# Substitutions in an antibody Fv against a plasmid maintenance system killer protein

Target, the plasmid maintenance system killer protein from Eubacteriales: MTIIYDSTHMKKLCKDKKYALKAMDLIVYKKLSAIINFIENADSLLDIKNYPSFHFHDLDDEYKDQWAIYVGRTGYRIHIIPQDSNNKLIKKGDVTPYIKNIKIILIKEVSNHYDKQC

Starting Fv: VH: QVQLVQSGAEVKKPGASVKVSCKASGYTLTDYYINWVRQAPGQGLEWMGWIDPKDGITNYAQKVQGRVTMTADTSTSTAYMDLRSLRSDDTAVYYCARHEFDRPYGHSIGMAVWGQGTTVTVSS VL: DIVMTQTPLSLSVTPGQPASISCKSSQSLENIVGFDELYWYLQKPGQPPQLLIYEASFRASGVPDRFSGSGSGTDFTLKISRVEAEDVGIYYCMQSLQPPYTFGQGTKVEIK

Predicted structure:
Amino acid sequence: MTIIYDSTHMKKLCKDKKYALKAMDLIVYKKLSAIINFIENADSLLDIKNYPSFHFHDLDDEYKDQWAIYVGRTGYRIHIIPQDSNNKLIKKGDVTPYIKNIKIILIKEVSNHYDKQC
Amino acid sequence: QVQLVQSGAEVKKPGASVKVSCKASGYTLTDYYINWVRQAPGQGLEWMGWIDPKDGITNYAQKVQGRVTMTADTSTSTAYMDLRSLRSDDTAVYYCARHEFDRPYGHSIGMAVWGQGTTVTVSS
Amino acid sequence: DIVMTQTPLSLSVTPGQPASISCKSSQSLENIVGFDELYWYLQKPGQPPQLLIYEASFRASGVPDRFSGSGSGTDFTLKISRVEAEDVGIYYCMQSLQPPYTFGQGTKVEIK
């Protein structure tokens, strides 16, 4: 699949070890890096849904039309927005019917959502 | 309390179909996958597939692919497993089980909540 | 398909004595984020299966601490430090690394 990053900051968090280690520990970065590699080698968004440890699911409220991928055992998650072949963002209701054909995602956020509640 | 309550025992002839229900209570059905697992008399456990009740997407074990349909009705909080073209070796107890995960830390907990089982007997 | 092999297939144990069950998988159960998708279930007579251990080594809610899971990769062990009468039943290991999810053939635990 193709990954588009919402910003240079987001790309560096996912792809640049030195940059990422300023914001997360090594264990989180290694897991994030493995997930990025999995997605780059996946055939479609269905492969992401089928990978059990990702707990892939849609989000509500301020994250409407975003989807989460868990970074297992860390409290971190990756927020993504699927895109069509024209790089147009796909609304939640349109993802399921076409999930086998979705080959592009935008990475919107990588953060520890559990620690926000403390 | 979270629980899964299944429909009652069924006796069927070869070539018939069976539809087993699994009613969820104490939680929102669309928040978790439902697995279906069967157990032939005196045998081990066999995974049949799962359904995501939120979108209806399924994954079926190859052995039952083409004969099984898993569905969910969110208005009644009920999952269904329909097995067609029954054979005598489909005689088993059929279980539904909720797939659990730890939302704060993302542990895959597995099948922590099980239905009581539905006995399906296929005999001529 | 990932084949799960349990040994022994049957155990007869004096109450209060330890028990150990081995589960071997035909390939590594380690997922891409570095933990094992290996689960242990107990099926007591006349009951549905109940979850004991998740992700190889974590006890499920309400499971007594006499149950422990260990191992990694392809080799896993369930230990019961002191077997009690309520522990009688059939123990299954299961993998959920990839569909189809597969179970071991089961280990029947009985009291002498």

Numbering is sequential along each chain. Binder residues are marked VH or VL, and unmarked residues are the target's. All structures and binding outcomes are computed, and none is measured.

Initially, CDR-H2 meets K49, D58 and T96, while CDR-H3 lies against H55, Y70, R73 and Y114. CDR-L1 covers a hydrophobic patch around I35, F38, Y51 and F54, and CDR-L2 flanks R73. Each variant is compared with the parent sequence, the best design up to that point.

## VH I57Y/F101H and VL F58W

Carrying these substitutions, the binder is predicted to interact far more weakly than the parent sequence. In the parent, VH I57 rests against K49, T96 and I99, VH F101 against H55 and Y70, and VL F58 against R73. The variant cannot be placed reliably, so the cause is unresolved.

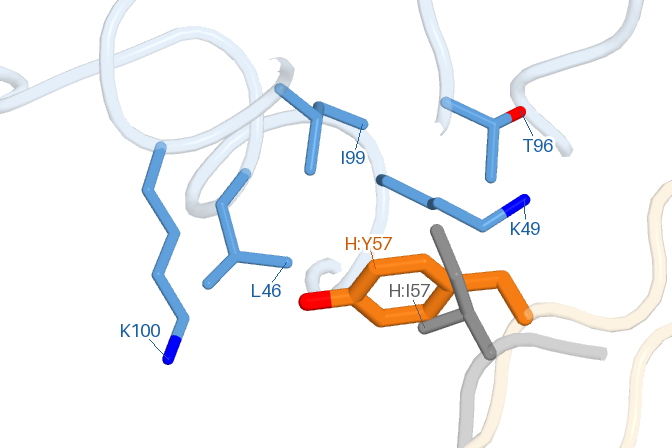
VH I57Y near K49, T96 and I99, with the old side chain gray, the new one orange and target residues blue. These views use one predicted model apiece and draw its polar contacts as dashes; only those that persist from model to model count as bonds in the text.

## VH D52S and VL F35L

This pair makes the modelled hold on the target far looser. Serine removes the charge that pairs VH D52 with K49, and leucine replaces the ring lying against G72 and R73. Either could matter, but no dependable complex emerges.

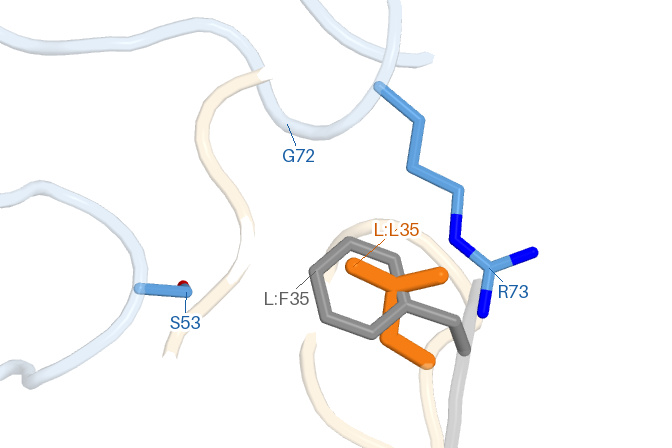
VL F35L beside S53, G72 and R73.

## VH P104D and VL I32P/V33L

These substitutions are expected to weaken binding. Proline at VL 32 keeps F38 and Y51 but loses A34, I35, F54 and the backbone hydrogen bond to Y51, consistent with its compact ring and missing amide hydrogen. VL L33 retains K31 and I35, while VH D104 gives up the packing against Y114.

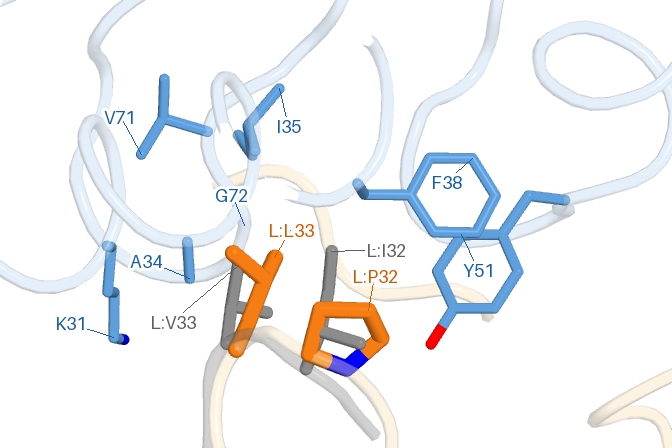
VL I32P/V33L with K31, I35, F38 and Y51.

## VH R103S and VL I32N

In this variant, the predicted interaction is greatly weakened, and its geometry is uncertain. VH R103 had made a backbone hydrogen bond to Y70. Polar asparagine at VL 32 probably suits the hydrophobic patch poorly, although its effect is not isolated.

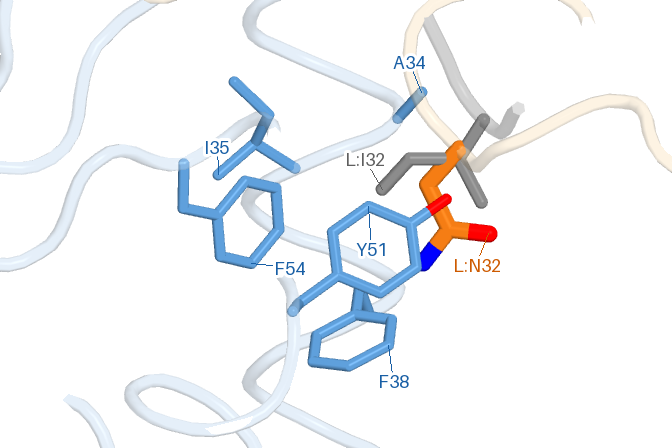
VL I32N among A34, I35, F38, Y51 and F54.

## VH R103E/S108N and VL S96N

For this variant, predicted affinity rises, and it becomes the parent sequence. Where VH R103 offered a backbone hydrogen bond to Y70, glutamate hydrogen-bonds to H55 and Y70 and forms a salt bridge with R77. Elsewhere, VH W50 gains N50 and VH F101 gains S53. Both new asparagines only graze P52, so charge complementarity with R77 is a plausible explanation, though the three substitutions are not separated.

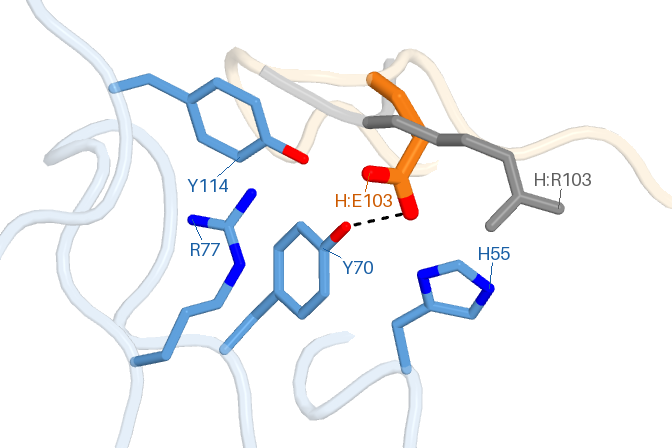
VH R103E with H55, Y70 and R77.

## VH K54S/D55T

The models suggest that VH K54S/D55T leaves affinity higher, and both are carried forward. VH K54 paired with D58 but sat close to the like-charged K92, whereas serine hydrogen-bonds to both. Threonine at VH 55 trades the K49 salt bridge for packing against W67 and a backbone hydrogen bond to T96. Relieved repulsion and new hydrogen bonds may together outweigh the lost salt bridges.

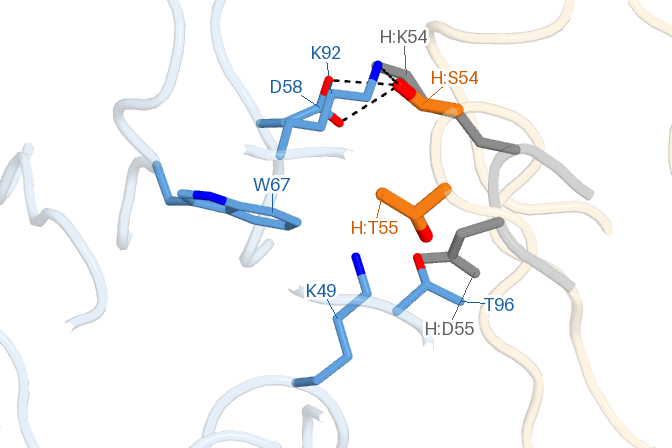
VH K54S/D55T with K49, D58, W67, K92 and T96.

## VH G106Y and VL N31E/F35E

Carrying these substitutions, the binder forms a far weaker computed interaction, with no reliable placement. Tyrosine adds bulk where VH G106 skirted Y70, G72 and R73. The glutamates put charge where VL N31 lay against Y51 and VL F35 against G72 and R73. Crowding or the cost of burying charge may contribute.

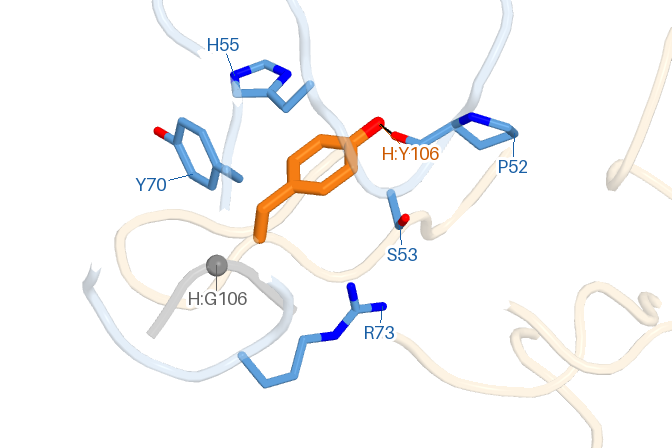
VH G106Y near H55, Y70 and R73.

## VL I32K/E37R/E55P

The predicted effect of VL I32K/E37R/E55P is a far looser hold. Lysine brings charge to the position covering the hydrophobic patch, arginine reverses a charge near S53, and proline cannot keep the R73 salt bridge. All are possible liabilities, but the modelled complex is too uncertain to distinguish them.

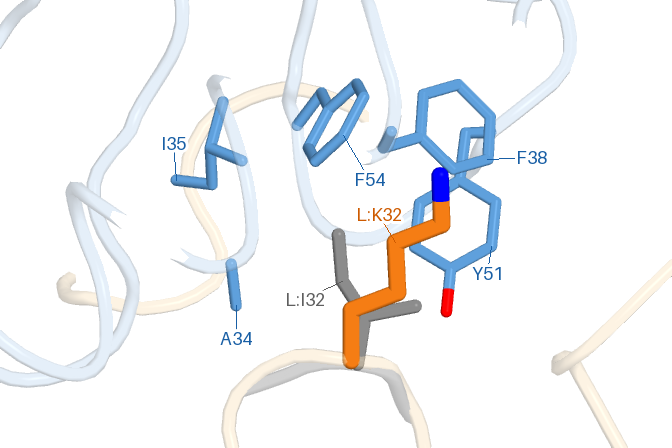
VL I32K, overlaid on the parent's pose, with I35, F38, Y51 and F54.

## VH S54F/Y105R and VL E37D

There is reason to expect much weaker binding from this combination. VH F54 touches D58 but loses the hydrogen bonds to D58 and K92. VH R105 loses backbone bonding to R73 and T74 and packing against Y114, perhaps because arginine is unwelcome beside R73. VL D37 drops a marginal contact with S53.

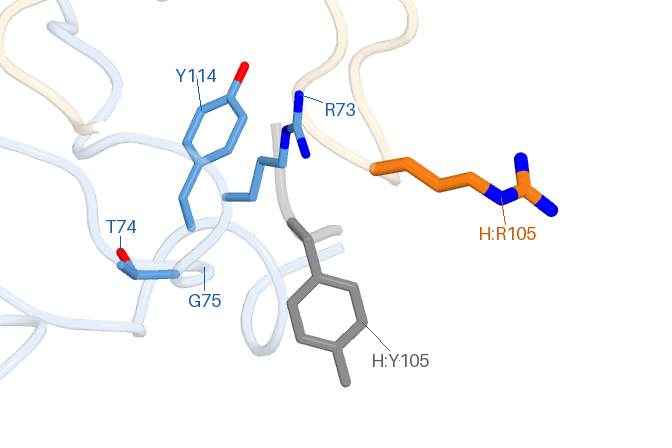
VH Y105R with R73, T74, G75 and Y114.

## VH D31P/S54N/G106V

In the VH D31P/S54N/G106V variant, the modelled interaction is greatly weakened despite added contacts. VH P31 engages H55 and H57, and VH V106 packs against Y70, G72 and G75. However, VH N54 scarcely reaches D58 and K92, VH Y105 leaves Y114, and VH H107 loses its hydrogen bond to R73. These losses may outweigh the gains.

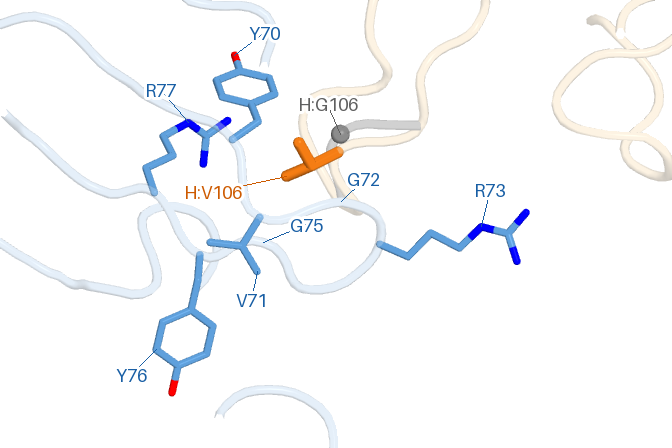
VH G106V with Y70, G72, R73 and G75.

## VH D52L and VL F58R/L97F

For this variant, predicted affinity falls sharply, and no trustworthy binding mode results. Leucine cannot form the K49 salt bridge, and arginine at VL 58 could repel R73. VL L97 had only brushed Y51 and P52.

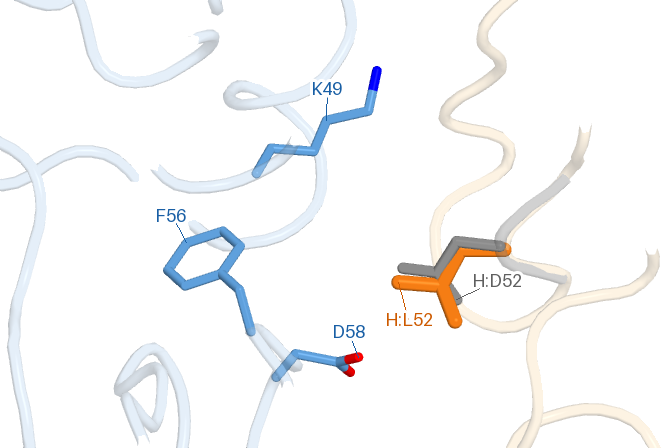
VH D52L near K49, F56 and D58.

## VH Y33R/F101P

It would seem that VH Y33R/F101P leaves computed affinity far lower. In the parent, VH Y33 hydrogen-bonds to K49 and the F56 backbone, and VH F101 covers S53, H55 and Y70. Repulsion from K49 and lost aromatic packing are plausible causes, without a reliable structure to confirm them.

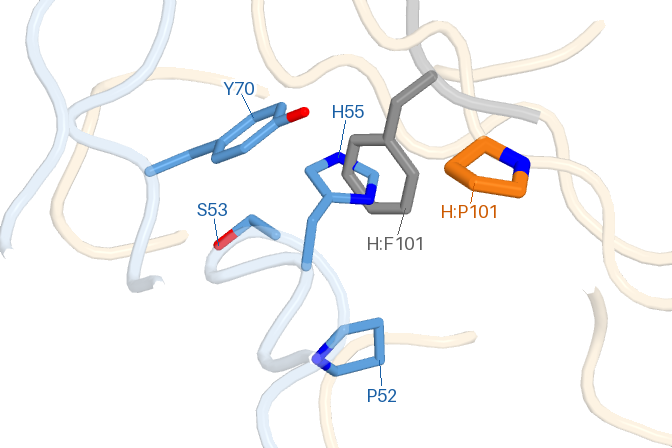
VH F101P with S53, H55 and Y70.

## VH T55D/P104E/H107P

Carrying VH T55D/P104E/H107P, the binder is predicted to interact much more weakly. Restoring aspartate at VH 55 recovers the K49 salt bridge but gives up W67, and VH S54 loses its bond to D58. VH E104 and VH P107 retain only glancing contact with Y114 and R73, respectively. The recovered bridge apparently does not compensate.

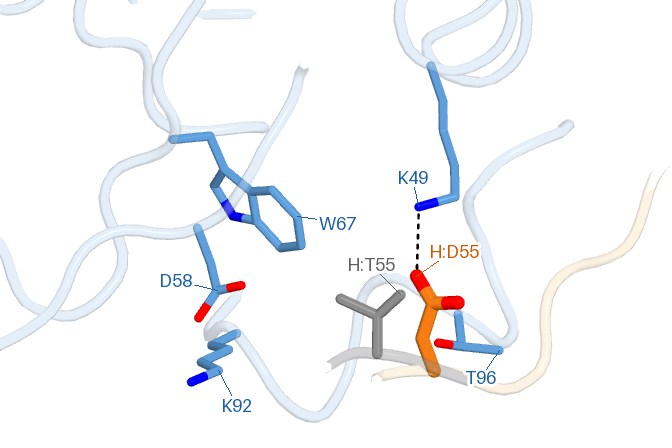
VH T55D with K49, W67 and T96.

## VH T55M and VL V33R

This pair greatly loosens the modelled hold and leaves the binder's position uncertain. Both substitutions lengthen compact, branched side chains: VH T55 beside W67 and T96, and VL V33 against K31 and I35. The arginine might also repel K31.

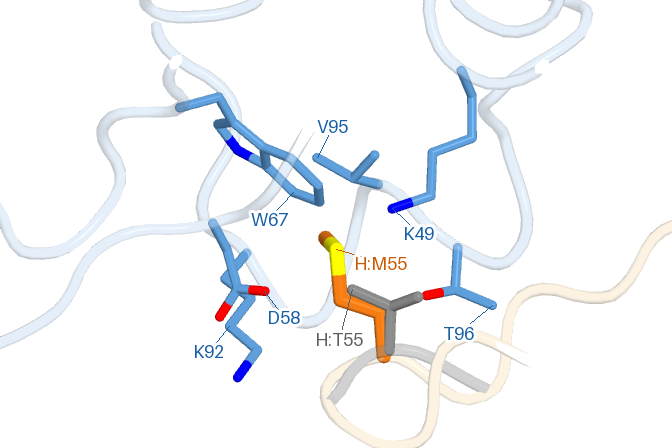
VH T55M, overlaid on the parent's pose, near K49, W67 and T96.

## VH E103I/Y105W and VL F58Y

These substitutions are expected to make binding far weaker. VH I103 rests against Y70 but loses the hydrogen bond to it and the R77 salt bridge. VH W105 keeps its backbone bond to R73, loses that to T74, and meets Q117 instead of Y114. VL Y58 preserves packing against R73, which suggests that the damage lies in CDR-H3.

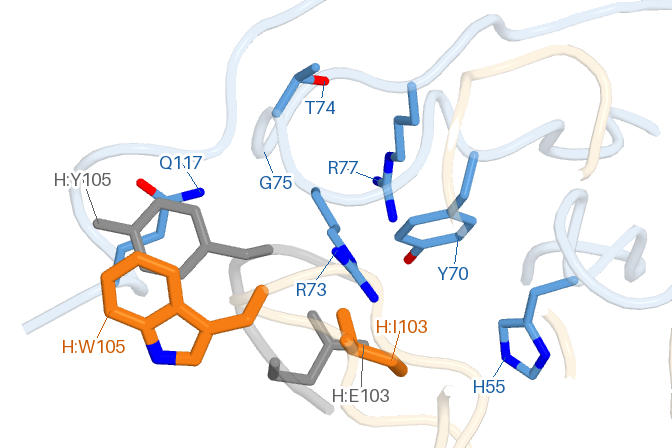
VH E103I/Y105W with Y70, R73, T74, R77 and Q117.

## VH H107S and VL F35I/F58Y

In this variant, the predicted interaction is strengthened, and it becomes the parent sequence. VH S107 largely releases R73, while VL Y58 adds a hydrogen bond to it and VL I35 maintains packing against G72 and R73. New hydrogen bonds also link VH Y105 to G75, VL E55 to R73 and VL N31 to S53. Since VL F58Y also occurs in the preceding, weaker variant, the gain may reflect a joint rearrangement around R73.

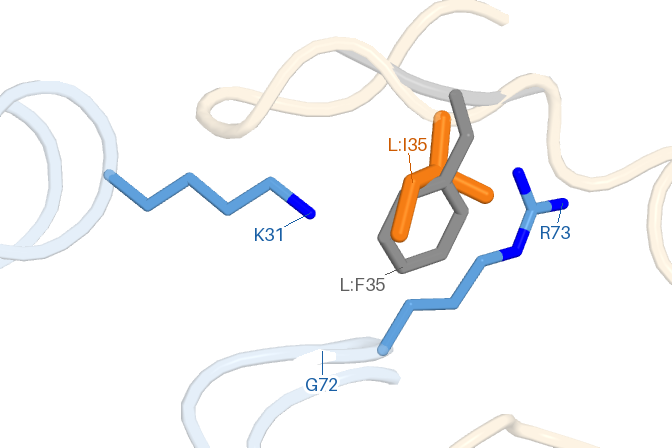
VL F35I with K31, G72 and R73.

## VH I57V/G106K and VL E55Y

For this variant, predicted affinity falls, and the parent sequence stays. VH V57 keeps K49 and T96, and VL Y55 touches R73 without the salt bridge or backbone bond. VH K106 reaches Y70 and T74 through R77, but VH E103 loses its bridge to R77. The added packing seems a poor exchange for these charge pairs.

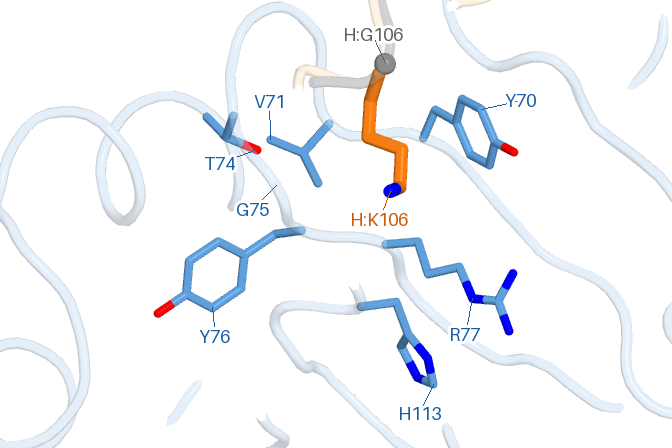
VH G106K with Y70, T74, G75, Y76 and R77.

## Final design and target preferences

The best design carries VH K54S/D55T/R103E/H107S/S108N and VL F35I/F58Y/S96N. It is predicted to bind far better than the starting Fv, through a confidently modelled interface.

Final Fv: VH: QVQLVQSGAEVKKPGASVKVSCKASGYTLTDYYINWVRQAPGQGLEWMGWIDPSTGITNYAQKVQGRVTMTADTSTSTAYMDLRSLRSDDTAVYYCARHEFDEPYGSNIGMAVWGQGTTVTVSS VL: DIVMTQTPLSLSVTPGQPASISCKSSQSLENIVGIDELYWYLQKPGQPPQLLIYEASYRASGVPDRFSGSGSGTDFTLKISRVEAEDVGIYYCMQNLQPPYTFGQGTKVEIK

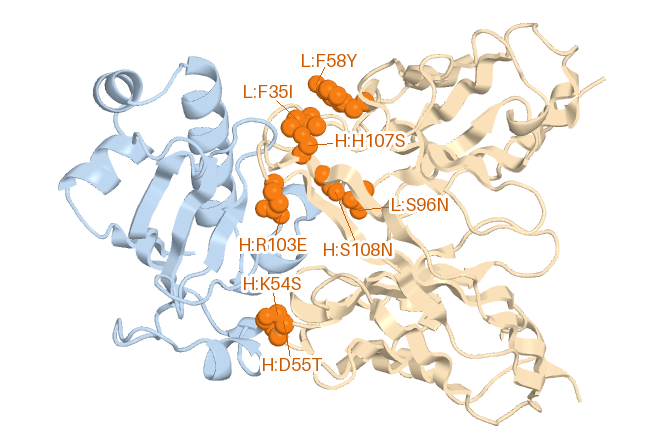
The final complex, with the target pale blue, the binder pale orange and side chains that differ from the start as orange spheres.

The predictions favor acidic partners for the target's basic residues: VH D52 for K49, VH E103 for R77 and VL E55 for R73. They favor branched hydrophobic side chains at VL 32 and 33 over the patch around I35, and small hydroxyl-bearing ones at VH 54 and 55 near D58, K92 and T96. Aromatic VH Y33, VH F101 and VL Y58 supply packing, while VH Y105 pairs with the backbone of R73 through G75.

Because every variant combines substitutions, these preferences are inferences. The predictions argue against polar residues or proline at VL 32, side chains larger than glycine's at VH 106, and positive charge facing K49, R73, R77 or K92. They also disfavor added packing that comes at the expense of the hydrogen bonds at VH 54 or the salt bridges to R73 and R77.